# Designing a minibinder against a Rhodospirillaceae globin

The target is a globin family profile domain-containing protein from a Rhodospirillaceae bacterium.

Target sequence: METPDIEFQDEANTLNFQSASDKFYNVLQNDLPEFTQLFTNPEKQHMMFYAALRSIDGLKDNKTKLAVYLRSIGVKHKMLGLTHYHMEIGRNAFEQAIFAGGKDLTHDQRQFYIDSFSQIEKNMGF

Starting binder sequence: GLSAQDKLAQLLVKYYFDDEGKYKKLISILKKDEDEAVEELEKIFKGSSKEEIRKAVREFKRFV

Predicted structure:
């Protein structure tokens, strides 16, 4: 029954993936409602975003594997036929998501996720 | 060091794009009772404790 509080003193500055995912889809629903209507299973898309964001976080200490992962995600999203318009709205939604899920993070820590999204955009051809 | 949550997240994304059969199997595992899902994932995740796998199951089960 000792020292349980010591385990919580190591505040891992970790993105709140649930808050980020919730914010992302709320913003996307408001700003691009016609796109979200194209999903046949919104809960599946919510889980995929959450899982992708957690995956990026888990690779933050391995830049080579992270780069490979971001390329794979970008290439696979090319088949969606997204336009520059879609990407601008998605980028704004993502940035708001990282702020909402990253209120306890530093600017540099939030920027890591924003830079990762930018790399995915580049790998999609944007 | 990847956690069981990280490993499960990575497999979900990978199989979603690369292998629909394995993706559907992973989803069906997550739909099982928590104890059964943990037992099934123990067969997949080398080096993760049962406790870590249970945390991963609890985290992702809410989506299914």
């Amino acid at each position: 029954m000792e020292t349980p509080d010591i385990e919580f003193q190591d505040e891992a500055n970790t993105l709140n993936f649930q808050s980020a995912s919730d914010k992302f889809y709320n913003v996307l629903q408001n700003d691009l409602p016609e796109f979200t209507q194209l999903f046949t299973n919104p809960e599946k898309q919510h889980m995929m975003f959450y899982a992708a964001l957690r995956s990026i976080d888990g690779l933050k200490d391995n830049k080579t594997k992270l780069a490979v992962y971001l390329r794979s995600i970008g290439v696979k999203h090319k088949m969606l036929g997204l336009t520059h318009y879609h990407m601008e709205i998605g980028r704004n939604a993502f940035e708001q998501a990282i702020f909402a899920g990253g209120k306890d993070l530093t600017h540099d820590q939030r920027q890591f996720y924003i830079d990762s999204f930018s790399q995915i955009e580049k790998n999609m051809g944007f | 060091g990847l956690s069981a949550q990280d490993k499960l997240a990575q497999l979900l994304v990978k199989y979603y794009f690369d292998d629909e059969g394995k993706y559907k199997k992973l989803i069906s595992i997550l739909k099982k009772d928590e104890d059964e899902a943990v037992e099934e994932l123990e067969k997949i995740f080398k080096g993760s404790s049962k406790e870590e796998i249970r945390k991963a199951v609890r985290e992702f089960k809410r989506f299914v």

All structures and outcomes here are computed predictions, with no experimental confirmation.

## Helices 1 and 4 of the binder

How do L2Q and A9W together affect the starting design's predicted binding? It becomes far less favorable. Originally, the binder's loop residue L2 rests on target G58, and A9 in helix 1 sits against target A51 and R54. The mutant cannot be placed reliably on the target. Tryptophan may be too bulky for alanine's space, but the two effects cannot be separated.

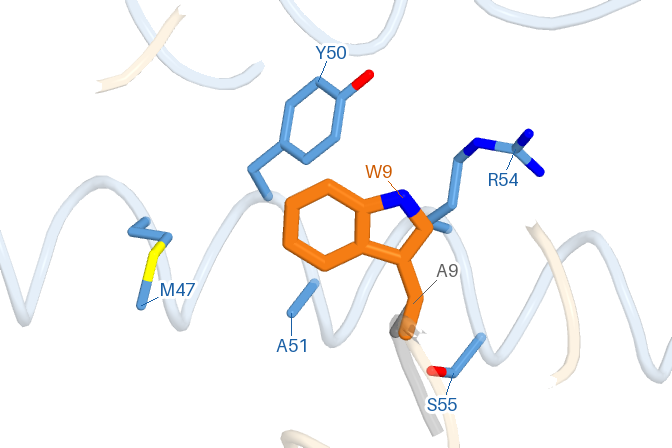
Binder mutation A9W is shown near target A51 and R54, with the old side chain gray, the new one orange and target residues blue. Here and below, any dashes link polar atoms that lie close in one sampled model; the discussion ignores those that don't recur across predictions.

Going by the prediction, is F60N a mutation I'd regret ordering? Probably; expected binding is far worse than for the starting design. Binder F60, in helix 4, lies against target Y50, A51 and R54. With asparagine, no dependable binding arrangement emerges, suggesting that a small polar group cannot replace the ring's packing.

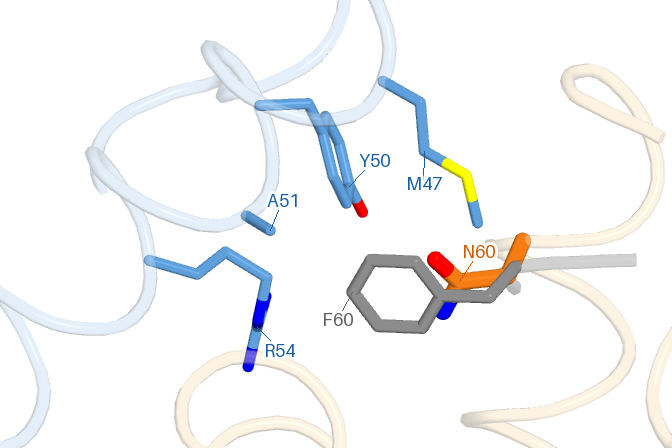
Binder mutation F60N is shown with target M47, Y50, A51 and R54.

Is the design with K14E and F17W predicted to bind worse than the starting design? No, it does better and becomes the best design so far. In helix 1, binder position 14 has no stable target contact before or after, while W17 keeps phenylalanine's contacts with target K76 and H77. The larger ring may cover them more fully, though neither mutation can be credited alone.

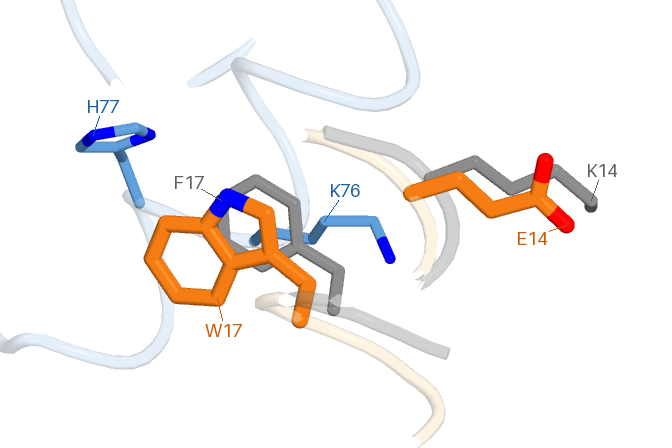
Binder mutations F17W and K14E are shown with target K76 and H77.

Is adding L2K, Y16E and E59Q neutral for predicted binding? No, it is highly detrimental, and all three are dropped. Binder K2 only grazes target G58 and L59. In helix 1, E16 trades a hydrogen bond to target Q45 for a salt bridge with target K44. In helix 4, Q59 keeps its hold on target Y50 but loses the salt bridge to target R54. Binder W17, Y23 and F60 also lose some packing, so the damage may have several sources.

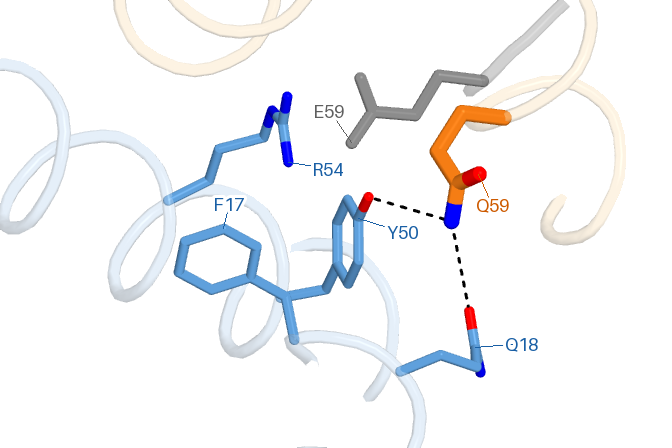
Binder mutation E59Q is shown with target Q18, Y50 and R54.

True or false: relative to the best design so far, Q5E with W17F would favor modelled binding. False; the pair strongly disfavors it. In helix 1, binder position 5 still touches target R54, and position 17 still touches target K76 and H77. The contacts do not explain the drop.

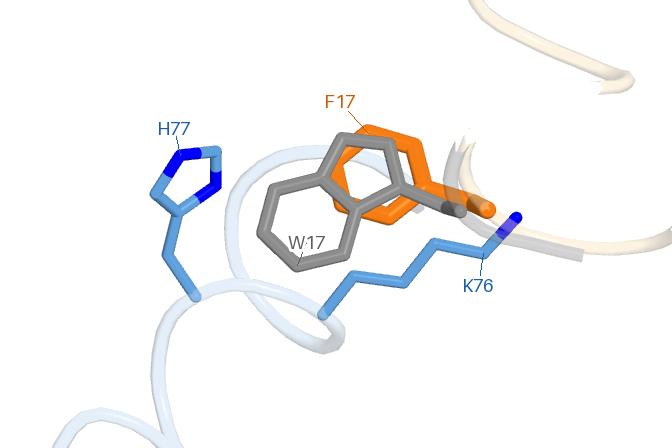
Binder mutation W17F is shown with target K76 and H77.

## Around target A51 and R54

Is V13H a predicted upgrade over the best design so far? No, it is a large downgrade. Binder V13, in helix 1, fits against target A51 and A52. Histidine leaves A51, reaches target M48 and I73, and hydrogen bonds to target Y69. Despite these new partners, the alanine patch appears to prefer a compact nonpolar side chain.

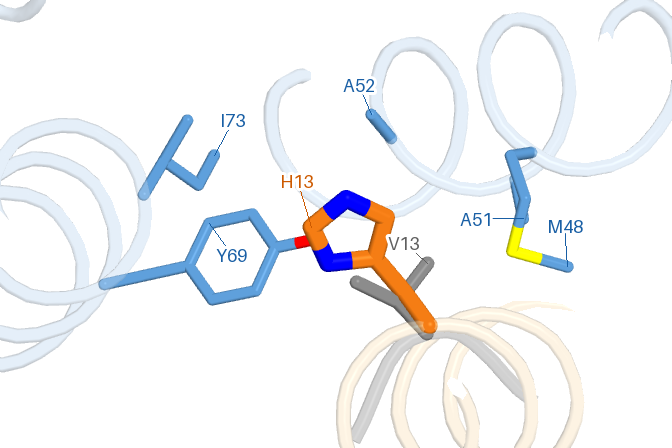
Binder mutation V13H is shown with target M48, A51, A52, Y69 and I73.

How does Q5E alone affect the computed favorability of binding? It falls sharply. Binder Q5 lies against target R54, and with glutamate the complex has no reliable geometry. An acid beside arginine looks attractive, but binder D6 and E59 already pair with R54, so another negative charge may crowd them. This mutation could account for the earlier drop with W17F, leaving the effect of that reversal unknown.

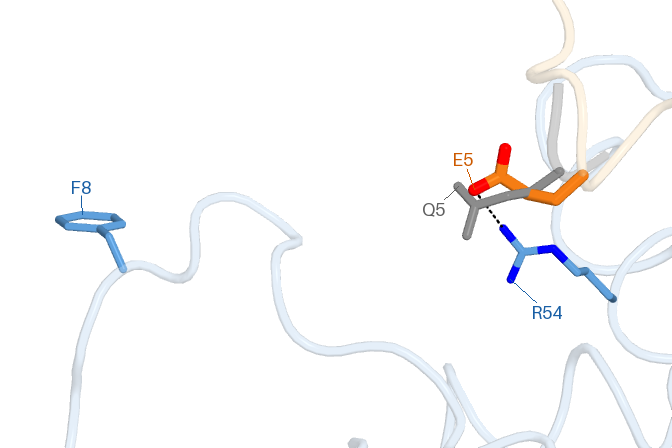
Binder mutation Q5E is shown with target F8 and R54.

Would I regret ordering F60E, judging by predicted binding? Probably; it is far worse than the best design so far. The binder loses the ring that meets target Y50, A51 and R54, and its placement again becomes uncertain. As with asparagine, the likely cost is lost nonpolar packing, which a charge complementary to R54 does not repay.

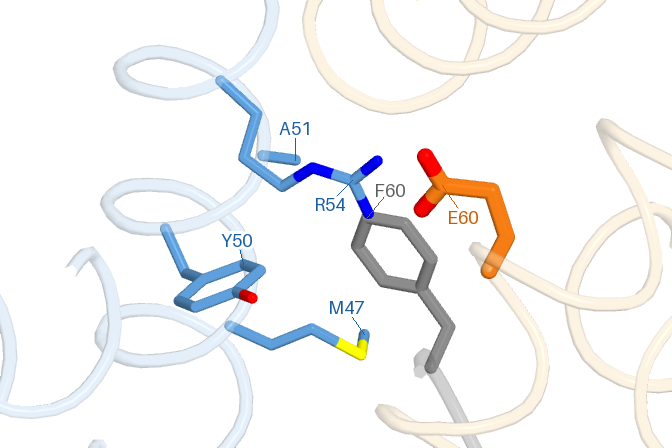
Binder mutation F60E is shown with target M47, Y50, A51 and R54.

## From target S55 to K76

Is the design with Q10I, Y23F and F45L expected to bind worse than the best design so far? No, it does better, and all three mutations join K14E and F17W. In helix 1, I10 keeps the backbone hydrogen bond and packing with target S55 and adds target L59, a natural partner for a hydrophobic side chain. In helix 2, F23 retains target M48 but loses K44 and M47 in this model. Binder loop position 45 has no lasting target contact either way. Elsewhere, binder D6 gains target G58, while binder Y16 loses target K44. The L59 contact is a plausible contributor, but the gain belongs to the set.

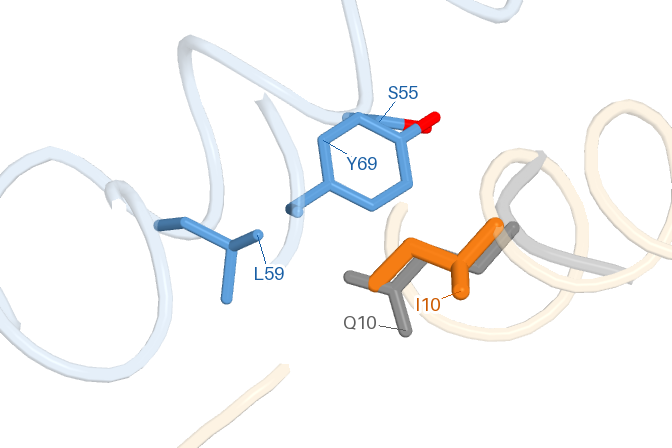
Binder mutation Q10I is shown with target S55, L59 and Y69.

Is E14M neutral as far as modelled binding goes? No, it is detrimental, so E14 stays. The binder's glutamate only brushes target K76, whereas methionine lies against target Y69 and S72 and makes a backbone hydrogen bond to K76. These added contacts leave the decline unexplained.

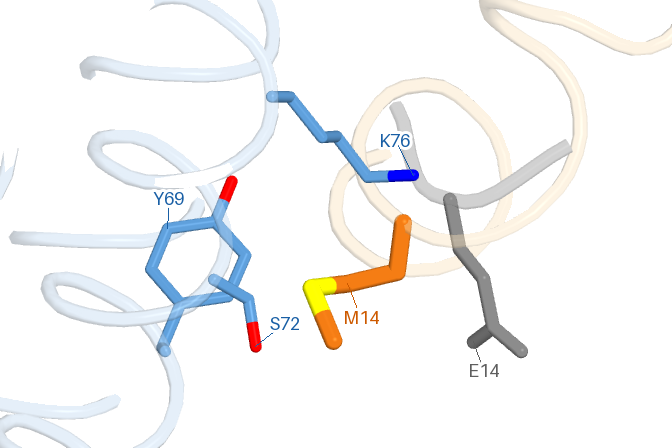
Binder mutation E14M is shown with target Y69, S72 and K76.

## The binder's N-terminal loop

True or false: relative to the best design so far, L2R would favor predicted binding. False; it strongly disfavors it. Binder L2 rests on target G58, while arginine gives up that contact and brings its positive charge near target K65. Repulsion probably compounds the lost packing.

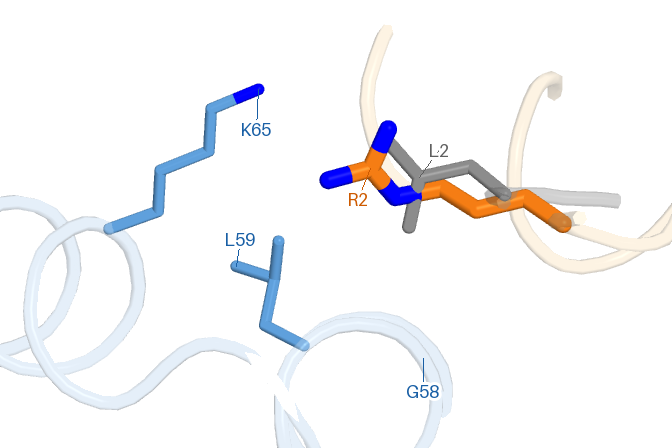
Binder mutation L2R is shown with target G58, L59 and K65.

Is L2G an upgrade for expected binding? No, it is a downgrade, though a smaller one than L2R. Without a side chain, binder position 2 loses its steady contact with target G58. This fits the idea that leucine's packing helps and a positive charge carries a further cost, although glycine may also loosen the loop.

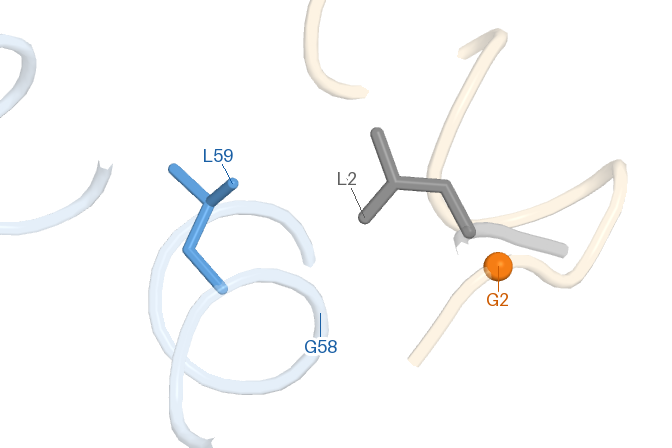
Binder mutation L2G is shown with target G58 and L59.

## The target surface from K44 to L59

How does F63W affect the predicted favorability of binding? It goes up, making this the best design so far. In helix 4, W63 meets target H46, M47 and Y50 just as phenylalanine does, while binder V13 loses a contact with target M48. With the same partners at position 63, the gain may come from the broader ring covering them more completely.

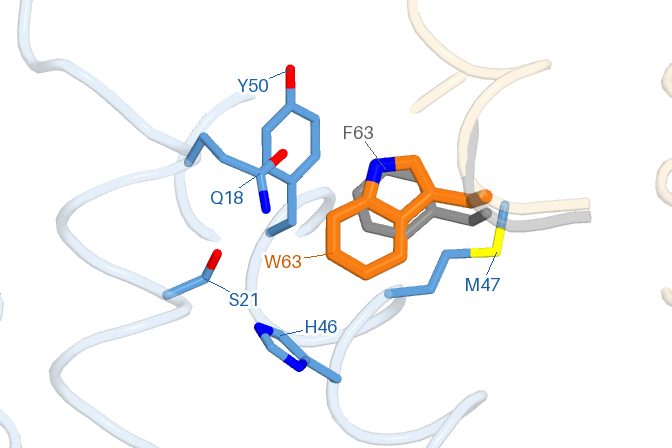
Binder mutation F63W is shown with target H46, M47 and Y50.

Is a design adding S3D, I10F and F23L one I'd regret ordering? Probably; predicted binding gets far worse. Binder loop position 3 loses its faint contact with target R54. Binder F10 keeps target S55 and L59 and reaches Y69, but loses the backbone hydrogen bond to S55. Binder L23 only skims target K44 and M48, both of which F23 contacts in the best design so far. Binder L12 gains target M48, and binder D6 loses target G58. Too much bulk at position 10 or too little at 23 could be responsible.

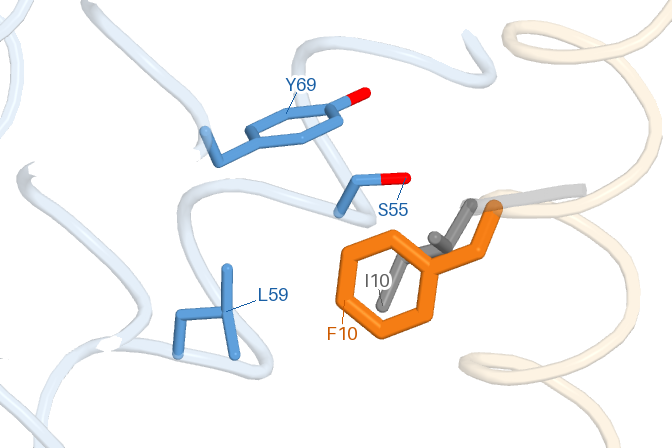
Binder mutation I10F is shown with target S55, L59 and Y69.

Is the design with V13M, L30K and E59S predicted to bind worse than the best design so far? Yes, far worse. Binder M13 adds target M48 to its alanine contacts, and position 30 in helix 2 remains at the fringe of target M47. Binder S59 loses the salt bridge to target R54 and the hydrogen bond to target Y50, while binder F60 comes away from Y50, A51 and R54. New hydrogen bonds from binder Q5 to target R54 and binder W63 to target Y50 do not compensate. Helix 4 seems to lose its seating, though no single mutation can be blamed.

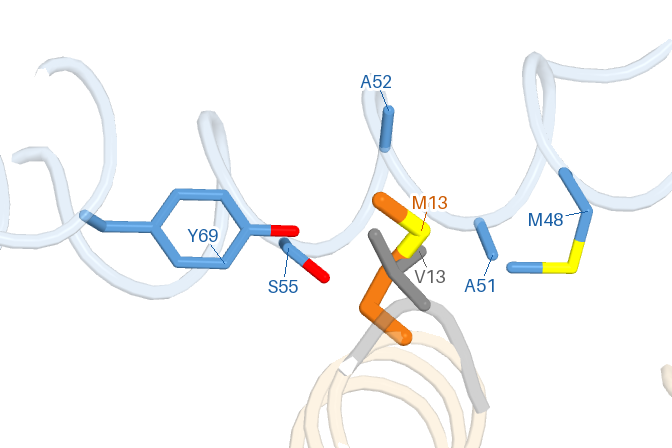
Binder mutation V13M is shown with target M48, A51 and A52.

Is Y16D a neutral change for computed binding? No, it is highly detrimental and is not kept. Binder Y16 hydrogen bonds to target Q45 and lies against Q45 and M48. Aspartate keeps M48 and forms a salt bridge with target K44, but loses Q45. Binder A9 gains a backbone hydrogen bond to target S55, and binder V13 reaches target M48 and Y69. Tyrosine's ring and hydroxyl appear to be worth more than the charge pair, consistent with the earlier design containing Y16E.

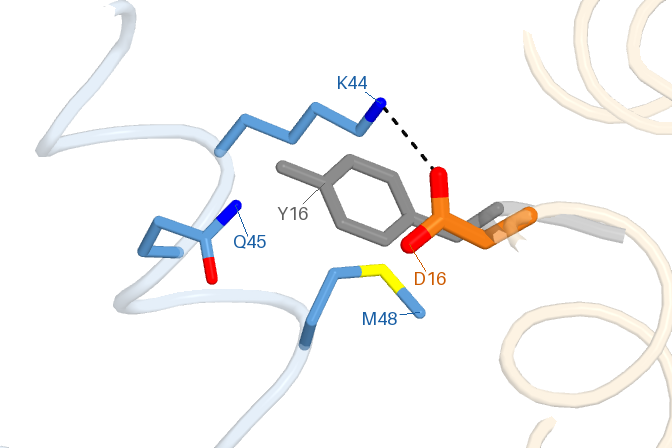
Binder mutation Y16D is shown with target K44, Q45 and M48.

## The whole interface

The best design overall carries Q10I, K14E, F17W, Y23F, F45L and F63W. It is predicted to bind far better than the starting design, and its interface is modelled with confidence.

Final binder sequence: GLSAQDKLAILLVEYYWDDEGKFKKLISILKKDEDEAVEELEKILKGSSKEEIRKAVREFKRWV

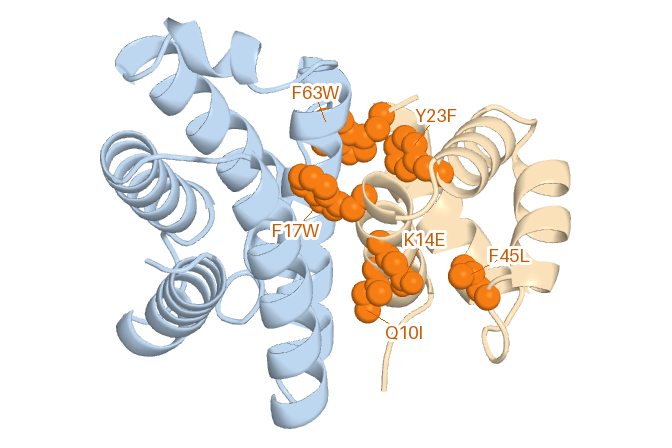
The final complex is shown with the target pale blue, the binder pale orange and the side chains that differ from the start as orange spheres.

The predictions favor a binder that grips mainly through helices 1 and 4. Compact nonpolar residues, binder A9 and V13, suit the patch around target A51 and A52, while binder L2 and I10 cover target G58 and L59. Aromatic side chains surround this center: binder F60 and W63 lie along target Y50, Y16 and F23 meet target M48, and W17 meets target K76 and H77. The favored design also keeps salt bridges from binder D6 and E59 to target R54, and from binder D18 to target K76.

The predictions argue against polar replacements for binder F60, acids at positions 5 and 16, histidine at 13, methionine at 14, and arginine or glycine at 2. Extra bulk at binder positions 9 and 10 is suspect, though tested only alongside other mutations. Overall, they favor keeping well-fitted nonpolar and aromatic side chains over trading them for new salt bridges or hydrogen bonds.